The starting design is a nanobody of 125 residues, modelled against an HTH araC/xylS-type domain-containing protein from Bacteroidota. None of what follows comes from a binding measurement: every structure and every outcome is a computed prediction.

The target: MLSIYNIIGQELNSRIDEFSHEVVIAQIELLLSYAKRFYKRQFLTRQVVSNNLLQQIEELLNTYFEEDKLASMGMPSVHFLAEQLNFSPNYLSDMLRTLTGLSAQQHIHKKLIDKSKELLSTTSMTVSEVAYQLGFEHPQSFSRLFKTKTSLTPVAFRQAFN

The starting nanobody: QVQLQESGGGLVQAGGSLRLSCAASGHTPSLNAMGWFRQAPGKEREFVGAINLELGMISYADSVKDRFTISRDNAKNTVYLEMNNLKPEDTAVYYCAASRTDSGGYYRPSVYDYWGQGTQVTVSS

Backbone model:
């Protein structure tokens, strides 16, 4: 950058000849090419980071639910995800809504429902046992949430799966 | 503005039980969670357990999870902490806390907007 600026300055201060404009134009084109490459590098780097975001969030949520942290720490928070990824909660939510159409909170709730479906379909646990294992105060709270999110009661879901 | 008042603390022998109450009073807004914390002399405030009032989900610190039970009475805006099989290391001032935010992470003191004055629990050996 600085060397190109100095060369342009030298040509502008030189005696006029028919080639001075070509040198100045060439140096300006070189400067614009460097600016274009810098901008393109920043865009590609941002795109790679954005594509990795969904994978990182999925891995964090999988680990959280595999380690049975619901009983000791409760539902994972948007703040937890943002902290782990070094984002603000607002930035994380905006990125996820842009990439998937869902807020960070919606992703977290979807994961809880996916875990609920897994327990209902792969074990013989009663609905009450599933609710208590997931940390629900009452089985009715679990059943209401499940029906709201899936349009099926836990019993109906299990029956349809079998 | 929400005010929290703990009650039910006291002196109990090891192996005994106590029930703490936390009554929330005052104006809106709606609360999303209530939690219990404790602080022993010379130690930092420690998470005990919390209830997510919106989802109806409860969590407990590992040190208390098979001995303590959280419950609520929505009609009275009251959350309870039933402490069973108490040990001398449970001796602390117990604080109730409440959050207006649906943020999760209720094991962290920083997510709570309102705090009670605390109630002393002393477990003698």
């Amino acid at each position: 950058m600085l060397s190109i600026y100095n060369i342009i300055g030298q040509e502008l201060n030189s005696r006029i000849d028919e080639f001075s404009h070509e040198v100045v134009i060439a140096q300006i084109e070189l400067l614009l090419s460097y600016a274009k490459r810098f901008y393109k590098r920043q865009f590609l780097t941002r795109q790679v980071v954005s594509n990795n975001l969904l994978q990182q969030i999925e891995e964090l949520l999988n680990t959280y639910f595999e380690e049975d942290k619901l009983a000791s720490m409760g539902m994972p928070s948007v703040h937890f995800l943002a902290e782990q990824l070094n984002f603000s909660p607002n930035y994380l939510s905006d990125m996820l809504r842009t990439l998937t159409g869902l807020s960070a909170q919606q992703h977290i709730h979807k994961k809880l429902i996916d875990k609920s479906k897994e327990l209902l379909s792969t074990t013989s646990m009663t609905v009450s046992e599933v609710a208590y294992q997931l940390g629900f105060e009452h089985p009715q709270s679990f059943s209401r949430l499940f029906k709201t999110k899936t349009s099926l009661t836990p019993v109906a879901f299990r029956q349809a799966f079998n | 503005q929400v005010q929290l008042q703990e009650s039910g603390g006291g002196l109990v022998q090891a192996g005994g039980s106590l029930r703490l109450s936390c009554a929330a009073s005052g104006h809106t807004p709606s609360l999303n969670a209530m939690g219990w914390f404790r602080q022993a002399p010379g130690k930092e405030r420690e998470f005990v357990g919390a209830i997510n009032l919106e989802l109806g989900m409860i969590s407990y610190a590992d040190s208390v999870k098979d001995r303590f039970t959280i419950s609520r009475d929505n009609a009275k805006n009251t959350v309870y902490l039933e402490m069973n099989n108490l040990k001398p290391e449970d001796t602390a001032v117990y604080y109730c806390a409440a959050s207006r935010t649906d943020s999760g992470g209720y094991y962290r003191p920083s997510v709570y907007d309102y705090w009670g004055q605390g109630t002393q629990v002393t477990v003698s050996s």

Residues are numbered sequentially along each chain, not by an antibody scheme. The nanobody sits mainly on its CDR2 loop, where G56 and I58 make backbone-to-backbone hydrogen bonds with a target loop at E137 and G135. Beside them, the binder's M57 nestles among the target's M75, L112, G135 and F136, and its L55 leans on L145 in a target helix.

From the framework, Y60 pairs its backbone with that of the target's A71, and R72 forms a salt bridge with E137. From CDR3, Y107 rests on the target's M73 and R108 forms a salt bridge with E83. Each variant changes the nanobody and is compared with the incumbent, the best design up to that point.

Variant G56D/M57I, scored against the target, shows a large loss in predicted affinity. It has no reliable docked position, so its contacts are unknown. Aspartate would put a negative charge beside the target's E137, and isoleucine replaces the flexible methionine in the hydrophobic patch with a stiffer, branched shape. Either could be responsible.

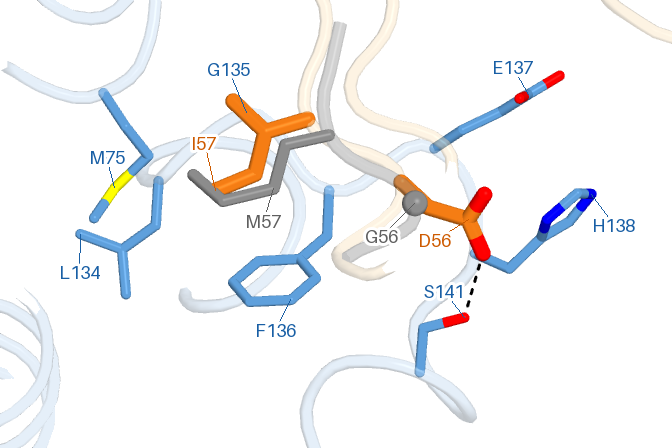
G56D and M57I near the target's M75, G135, F136 and E137, with old side chains in gray, new ones in orange and target residues in blue. Only one of the repeated predictions is pictured each time, with dashes for its possible hydrogen bonds; the description keeps to bonds found in a majority of the models.

With G56F/D102N in place, the nanobody is predicted to bind far more loosely, and the model cannot settle on a complex. D102, in CDR3, only grazes the target's Q105. Phenylalanine at 56 adds a large ring where the two backbones meet, which makes crowding plausible, though the swaps are not tested apart.

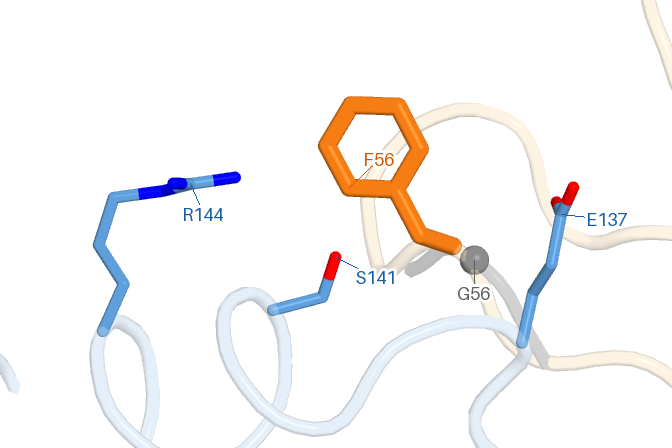
G56F beside the target's E137, S141 and R144.

With L55W/S103Q, the design likely ranks far below the incumbent as a binder. Tryptophan is much bulkier than the leucine that lies against the target's L145, and glutamine lengthens a CDR3 residue that just brushes S77 and V78. A poor fit at 55 is one possible reading, but there is no dependable structure to confirm it.

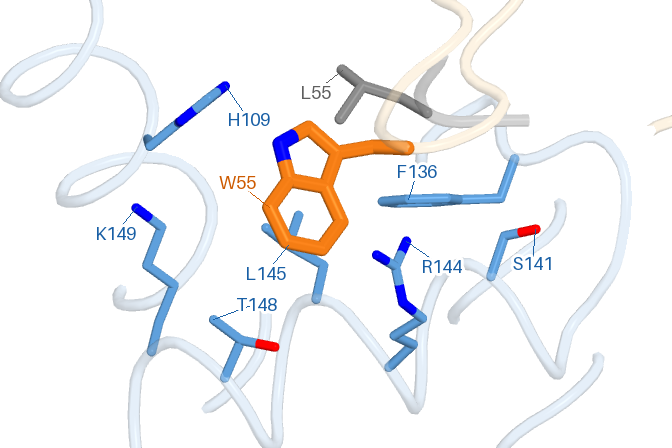
L55W among the target's H109, F136, R144 and L145.

Variant S59T/R108T brings a steep drop in computed affinity and cannot be placed with any certainty. Threonine at 108 can no longer form the salt bridge with the target's E83. At 59, in CDR2, it adds a branch to a serine that skims the target from L70 to G74. Lost charge and altered shape may both matter.

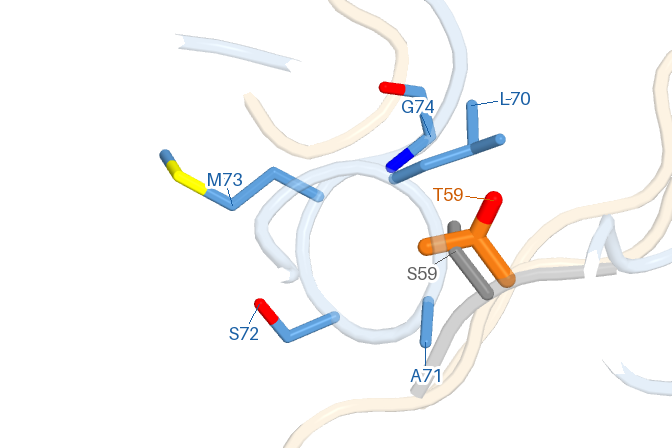
S59T alongside the target's L70 to G74.

Once L55Y/S59W is introduced, the nanobody is expected to hold the target much more loosely. Two large aromatics enter CDR2 together, one replacing the leucine on the target's L145 and one the small serine near S72 and M73. No convincing binding mode emerges, perhaps because this part of the interface lacks room for rings.

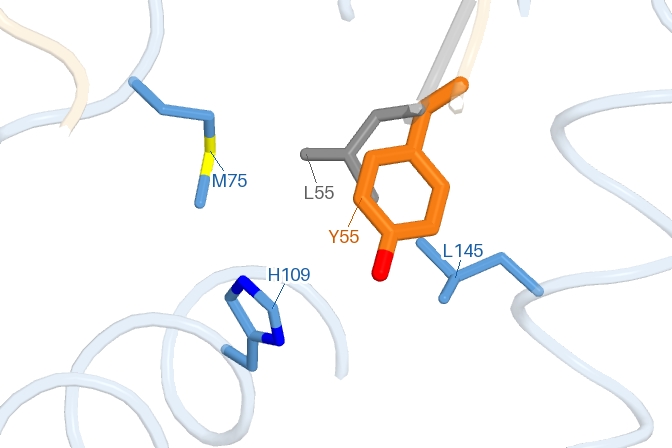
L55Y, laid onto the earlier design's pose, near the target's M75, H109 and L145.

I58V/S59T likely places the design well below the incumbent as a binder, with its position on the target unresolved. Valine shortens the side chain that lies against the target's E137, and threonine again branches close to the backbone at 59. Both variants carrying S59T fare badly, which casts suspicion on that swap without isolating it.

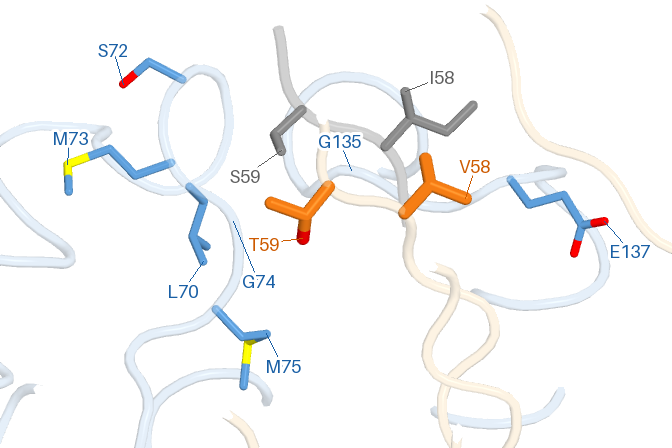
I58V and S59T with the target's S72, M73, G74, G135 and E137.

Variant I58T/G105Y scores as a large loss in predicted affinity. Threonine makes position 58 smaller and more polar, while tyrosine puts a ring on a CDR3 glycine that passes lightly by the target's M75 and S77. The modelled complex is too uncertain to show which change does the damage.

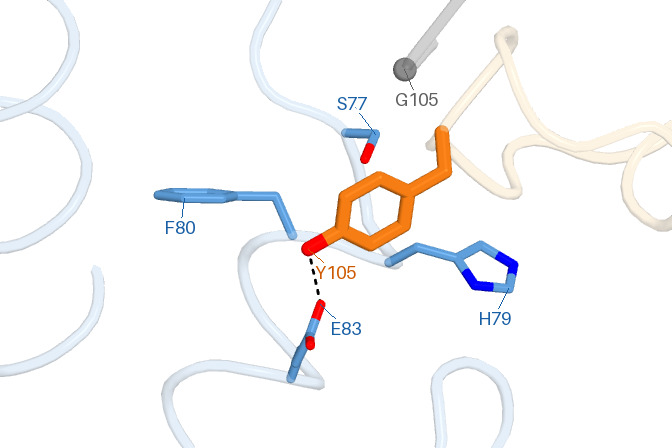
G105Y near the target's S77, H79, F80 and E83.

With G56P alone, the nanobody is predicted to bind far more weakly and loses its well-defined placement. Glycine here makes a backbone hydrogen bond with the target's E137. Proline has no amide hydrogen and tightly restricts the backbone. Since aspartate and phenylalanine also appear in poor variants, the likely lesson is that this turn needs glycine's small size and flexibility.

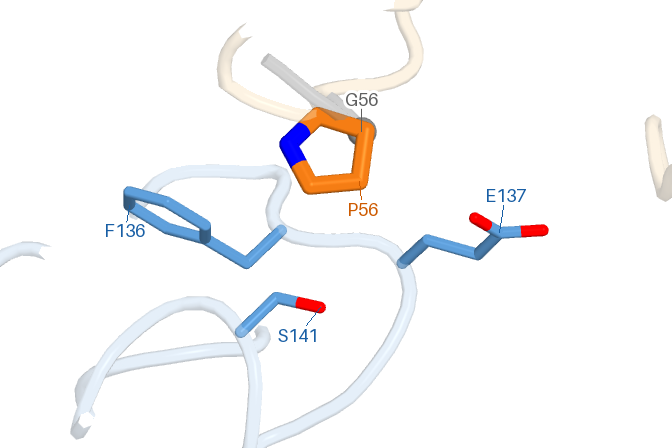
G56P next to the target's F136, E137 and S141.

With S59Y/D102L, the design likely falls far below the incumbent as a binder. Tyrosine brings bulk to the target's L70 to G74 stretch, and leucine replaces a charged group near Q105 with a greasy one. Both original residues make only faint contact, so lost interactions explain little, and the variant yields no trustworthy complex.

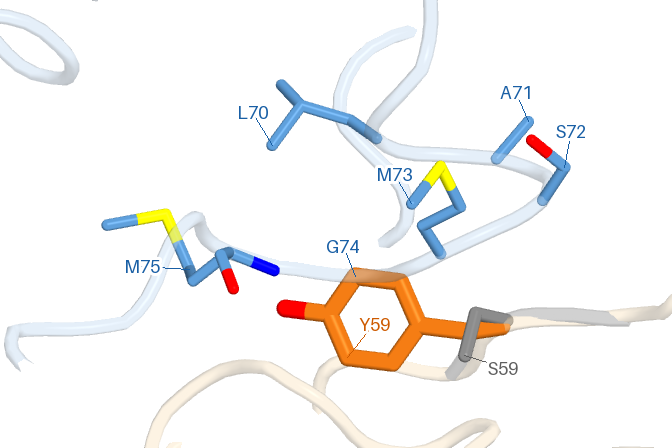
S59Y, laid onto the earlier design's pose, beside the target's L70 to M75.

Variant L55T gives a large fall in modelled affinity, again without a credible docking. This single swap pins the loss on position 55. Threonine is shorter and more polar than leucine and probably cannot cover the target's L145 as well. Together with the tryptophan and tyrosine variants, this suggests a site suited to a medium-sized aliphatic side chain.

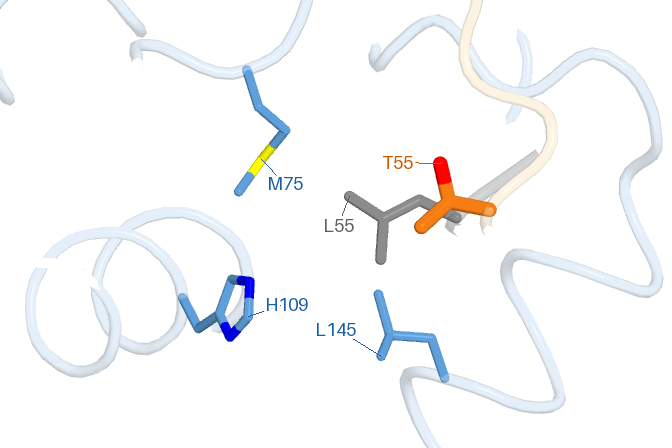
L55T with the target's M75, H109 and L145.

Once I58V/Y107W is made, the nanobody is predicted to bind more loosely, though it stays docked. V58 keeps the backbone bond to the target's G135 and the contact with E137, W107 still rests on M73, and the binder's I51 now leans on E137 too. These contacts do not explain the decline. They do show that valine at 58 is compatible with docking, which points further toward S59T in the earlier pair.

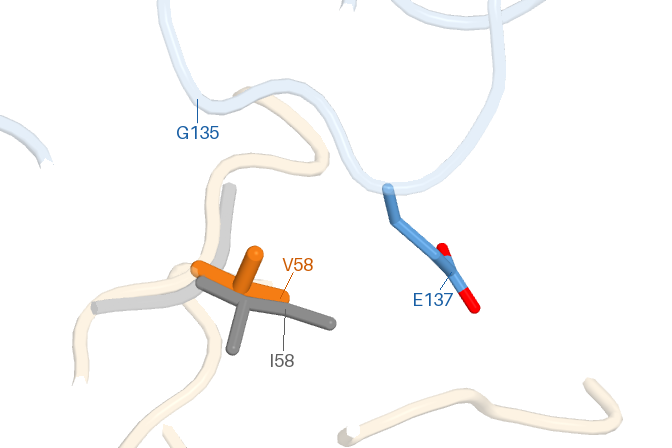
I58V beside the target's G135 and E137.

D102S/S103Y likely ranks far beneath the incumbent as a binder. The swaps remove a negative charge near the target's Q105 and set an aromatic ring near S77 and V78. The model finds no firm arrangement for the two proteins, and the slight contacts of the original residues give no clear reason why.

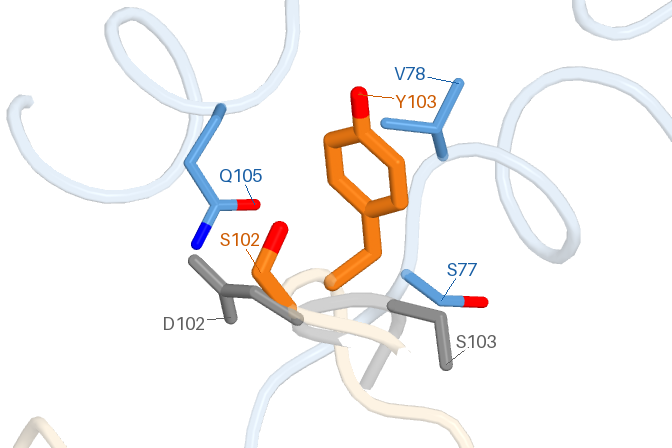
D102S and S103Y near the target's S77, V78 and Q105.

Variant S59Y/D102G registers a large loss in computed affinity and has no reliable bound structure. Glycine strips the side chain from 102 and may loosen CDR3. Tyrosine at 59 has now fared badly with two different partners, consistent with a ring being too large beside the target's S72 and M73, although both partners also remove the acid at 102.

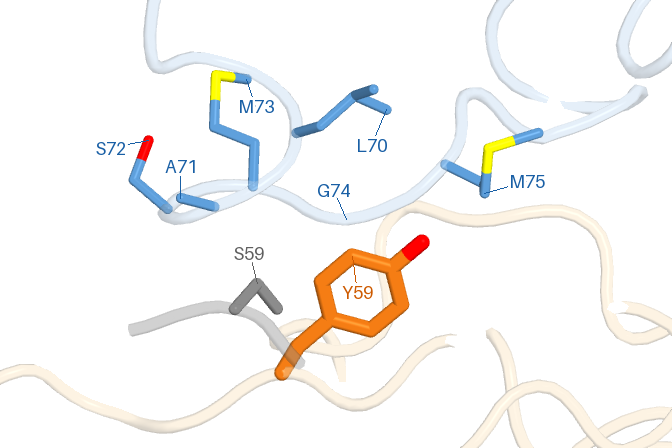
S59Y against the target's L70 to M75.

With I58L/S103K in place, the nanobody is predicted to bind more tightly. L58 retains the backbone bond to the target's G135 and still lies against E137. K103 brushes S77 and V78 as serine did and reaches Q105 as well, while the binder's R108 loses its salt bridge with E83. Leucine's different branching or lysine's reach may help, but the contacts do not settle it. Both swaps carry forward in the new incumbent.

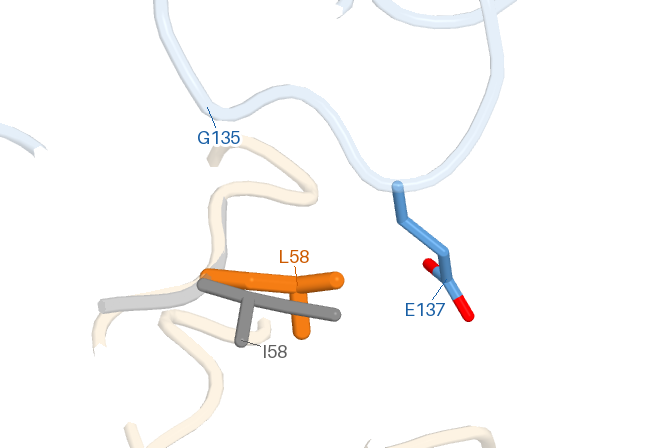
I58L next to the target's G135 and E137.

Adding S59N/D102E likely lifts the design above the incumbent as a binder. Where serine only skimmed the surface, N59 hydrogen bonds to the backbone of the target's S72 and M73 and fits against both residues and G74. A compact amide seems to suit this exposed backbone in a way that threonine and the aromatics may not.

In the incumbent, D102 has a backbone hydrogen bond to the target's Q105. E102 gives it up and merely grazes H79, but the binder's K103 makes such a bond instead. N59 offers the more visible explanation, though the swaps share the result, and both are kept.

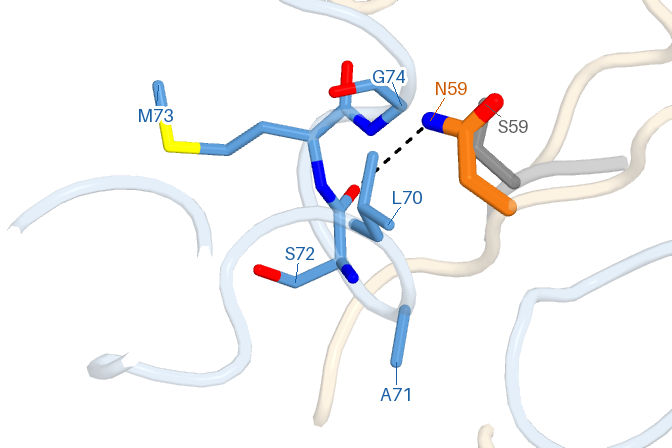
S59N alongside the target's L70, A71, S72, M73 and G74.

Variant L55S, scored on this updated design, shows a large loss in predicted affinity and no longer docks convincingly. In the incumbent, leucine touches both M75 and L145 of the target, and serine is probably too small and polar to span them. As with threonine, one swap here is enough to unsettle the modelled interface, so L55 stays.

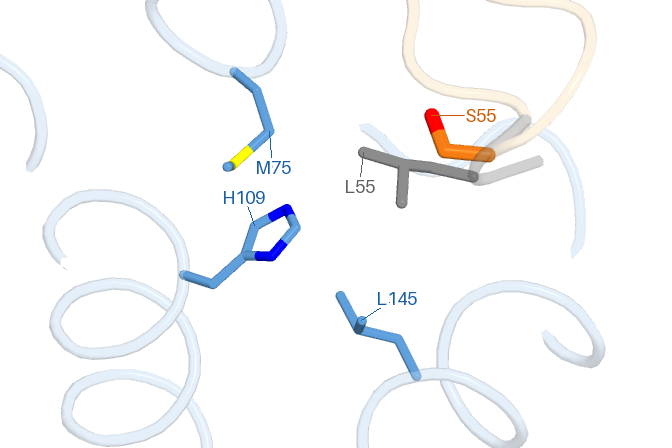
L55S near the target's M75, H109 and L145.

Once I51Y is introduced, the nanobody is expected to bind the target more tightly. Isoleucine at this CDR2 position hardly reaches the target's E137, whereas tyrosine lies against it and forms a hydrogen bond with it. The binder's R72 loses its salt bridge to that glutamate, and K103 settles against the target's Q105. A ring that both covers E137 and offers it a hydroxyl appears to be worth the exchange, and the swap is kept.

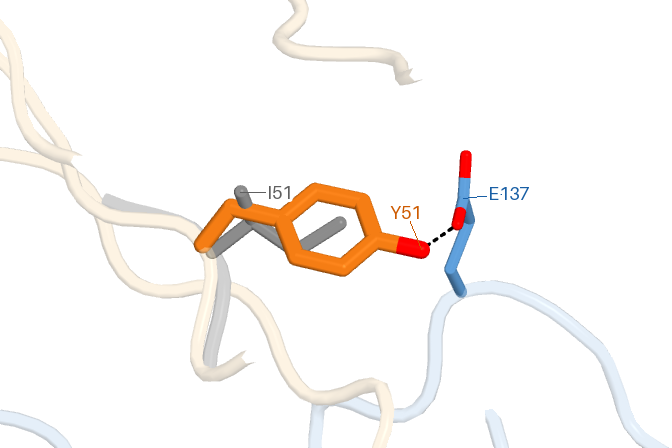
I51Y beside the target's E137.

The best design overall therefore carries I51Y/I58L/S59N/D102E/S103K and is predicted to bind far better than the start. Its interface is modelled with confidence. In it, the R108 salt bridge with the target's E83 is present again, and the binder's G105 pairs its backbone with that of the target's M75.

The final nanobody: QVQLQESGGGLVQAGGSLRLSCAASGHTPSLNAMGWFRQAPGKEREFVGAYNLELGMLNYADSVKDRFTISRDNAKNTVYLEMNNLKPEDTAVYYCAASRTEKGGYYRPSVYDYWGQGTQVTVSS

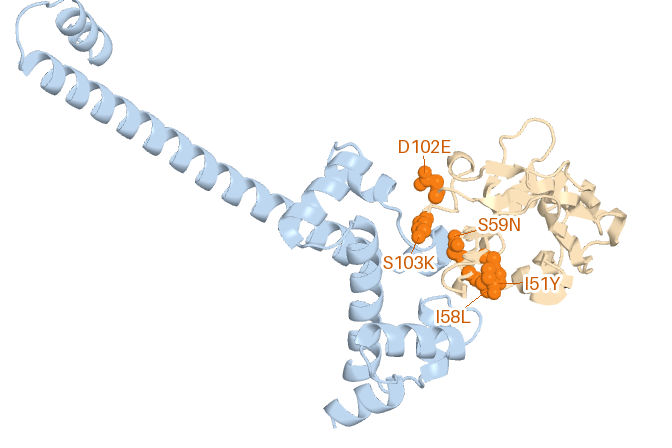
The whole final complex, with the target in pale blue, the binder in pale orange and the side chains that differ from the start as orange spheres.

For this target, the predictions favor a binder whose CDR2 carries the interface through close backbone pairing and well-fitted side chains. They favor leucine at 55 for the target's M75 and L145, glycine at 56 for the backbone of E137, and retaining methionine at 57 in the patch around M75, L112 and F136. Tyrosine at 51 has the clearest support of any gain, as a partner for E137. Leucine at 58 and asparagine at 59, each tested in a pair, supply a nonpolar contact with E137 and hydrogen bonds to the backbone of S72 and M73.

Around that core, the favored design keeps Y60's backbone against the target's A71. In CDR3 it has an acid at 102, lysine at 103 against Q105, glycine at 105 by M75, tyrosine at 107 on M73 and arginine at 108 for E83. The predictions argue most directly against small polar residues at 55 and proline at 56. With less certainty, because these came in pairs, they also discourage aromatics at 55, 56, 59, 103 and 105, and side chains that branch next to the backbone, such as valine at 58 or threonine at 58 or 59.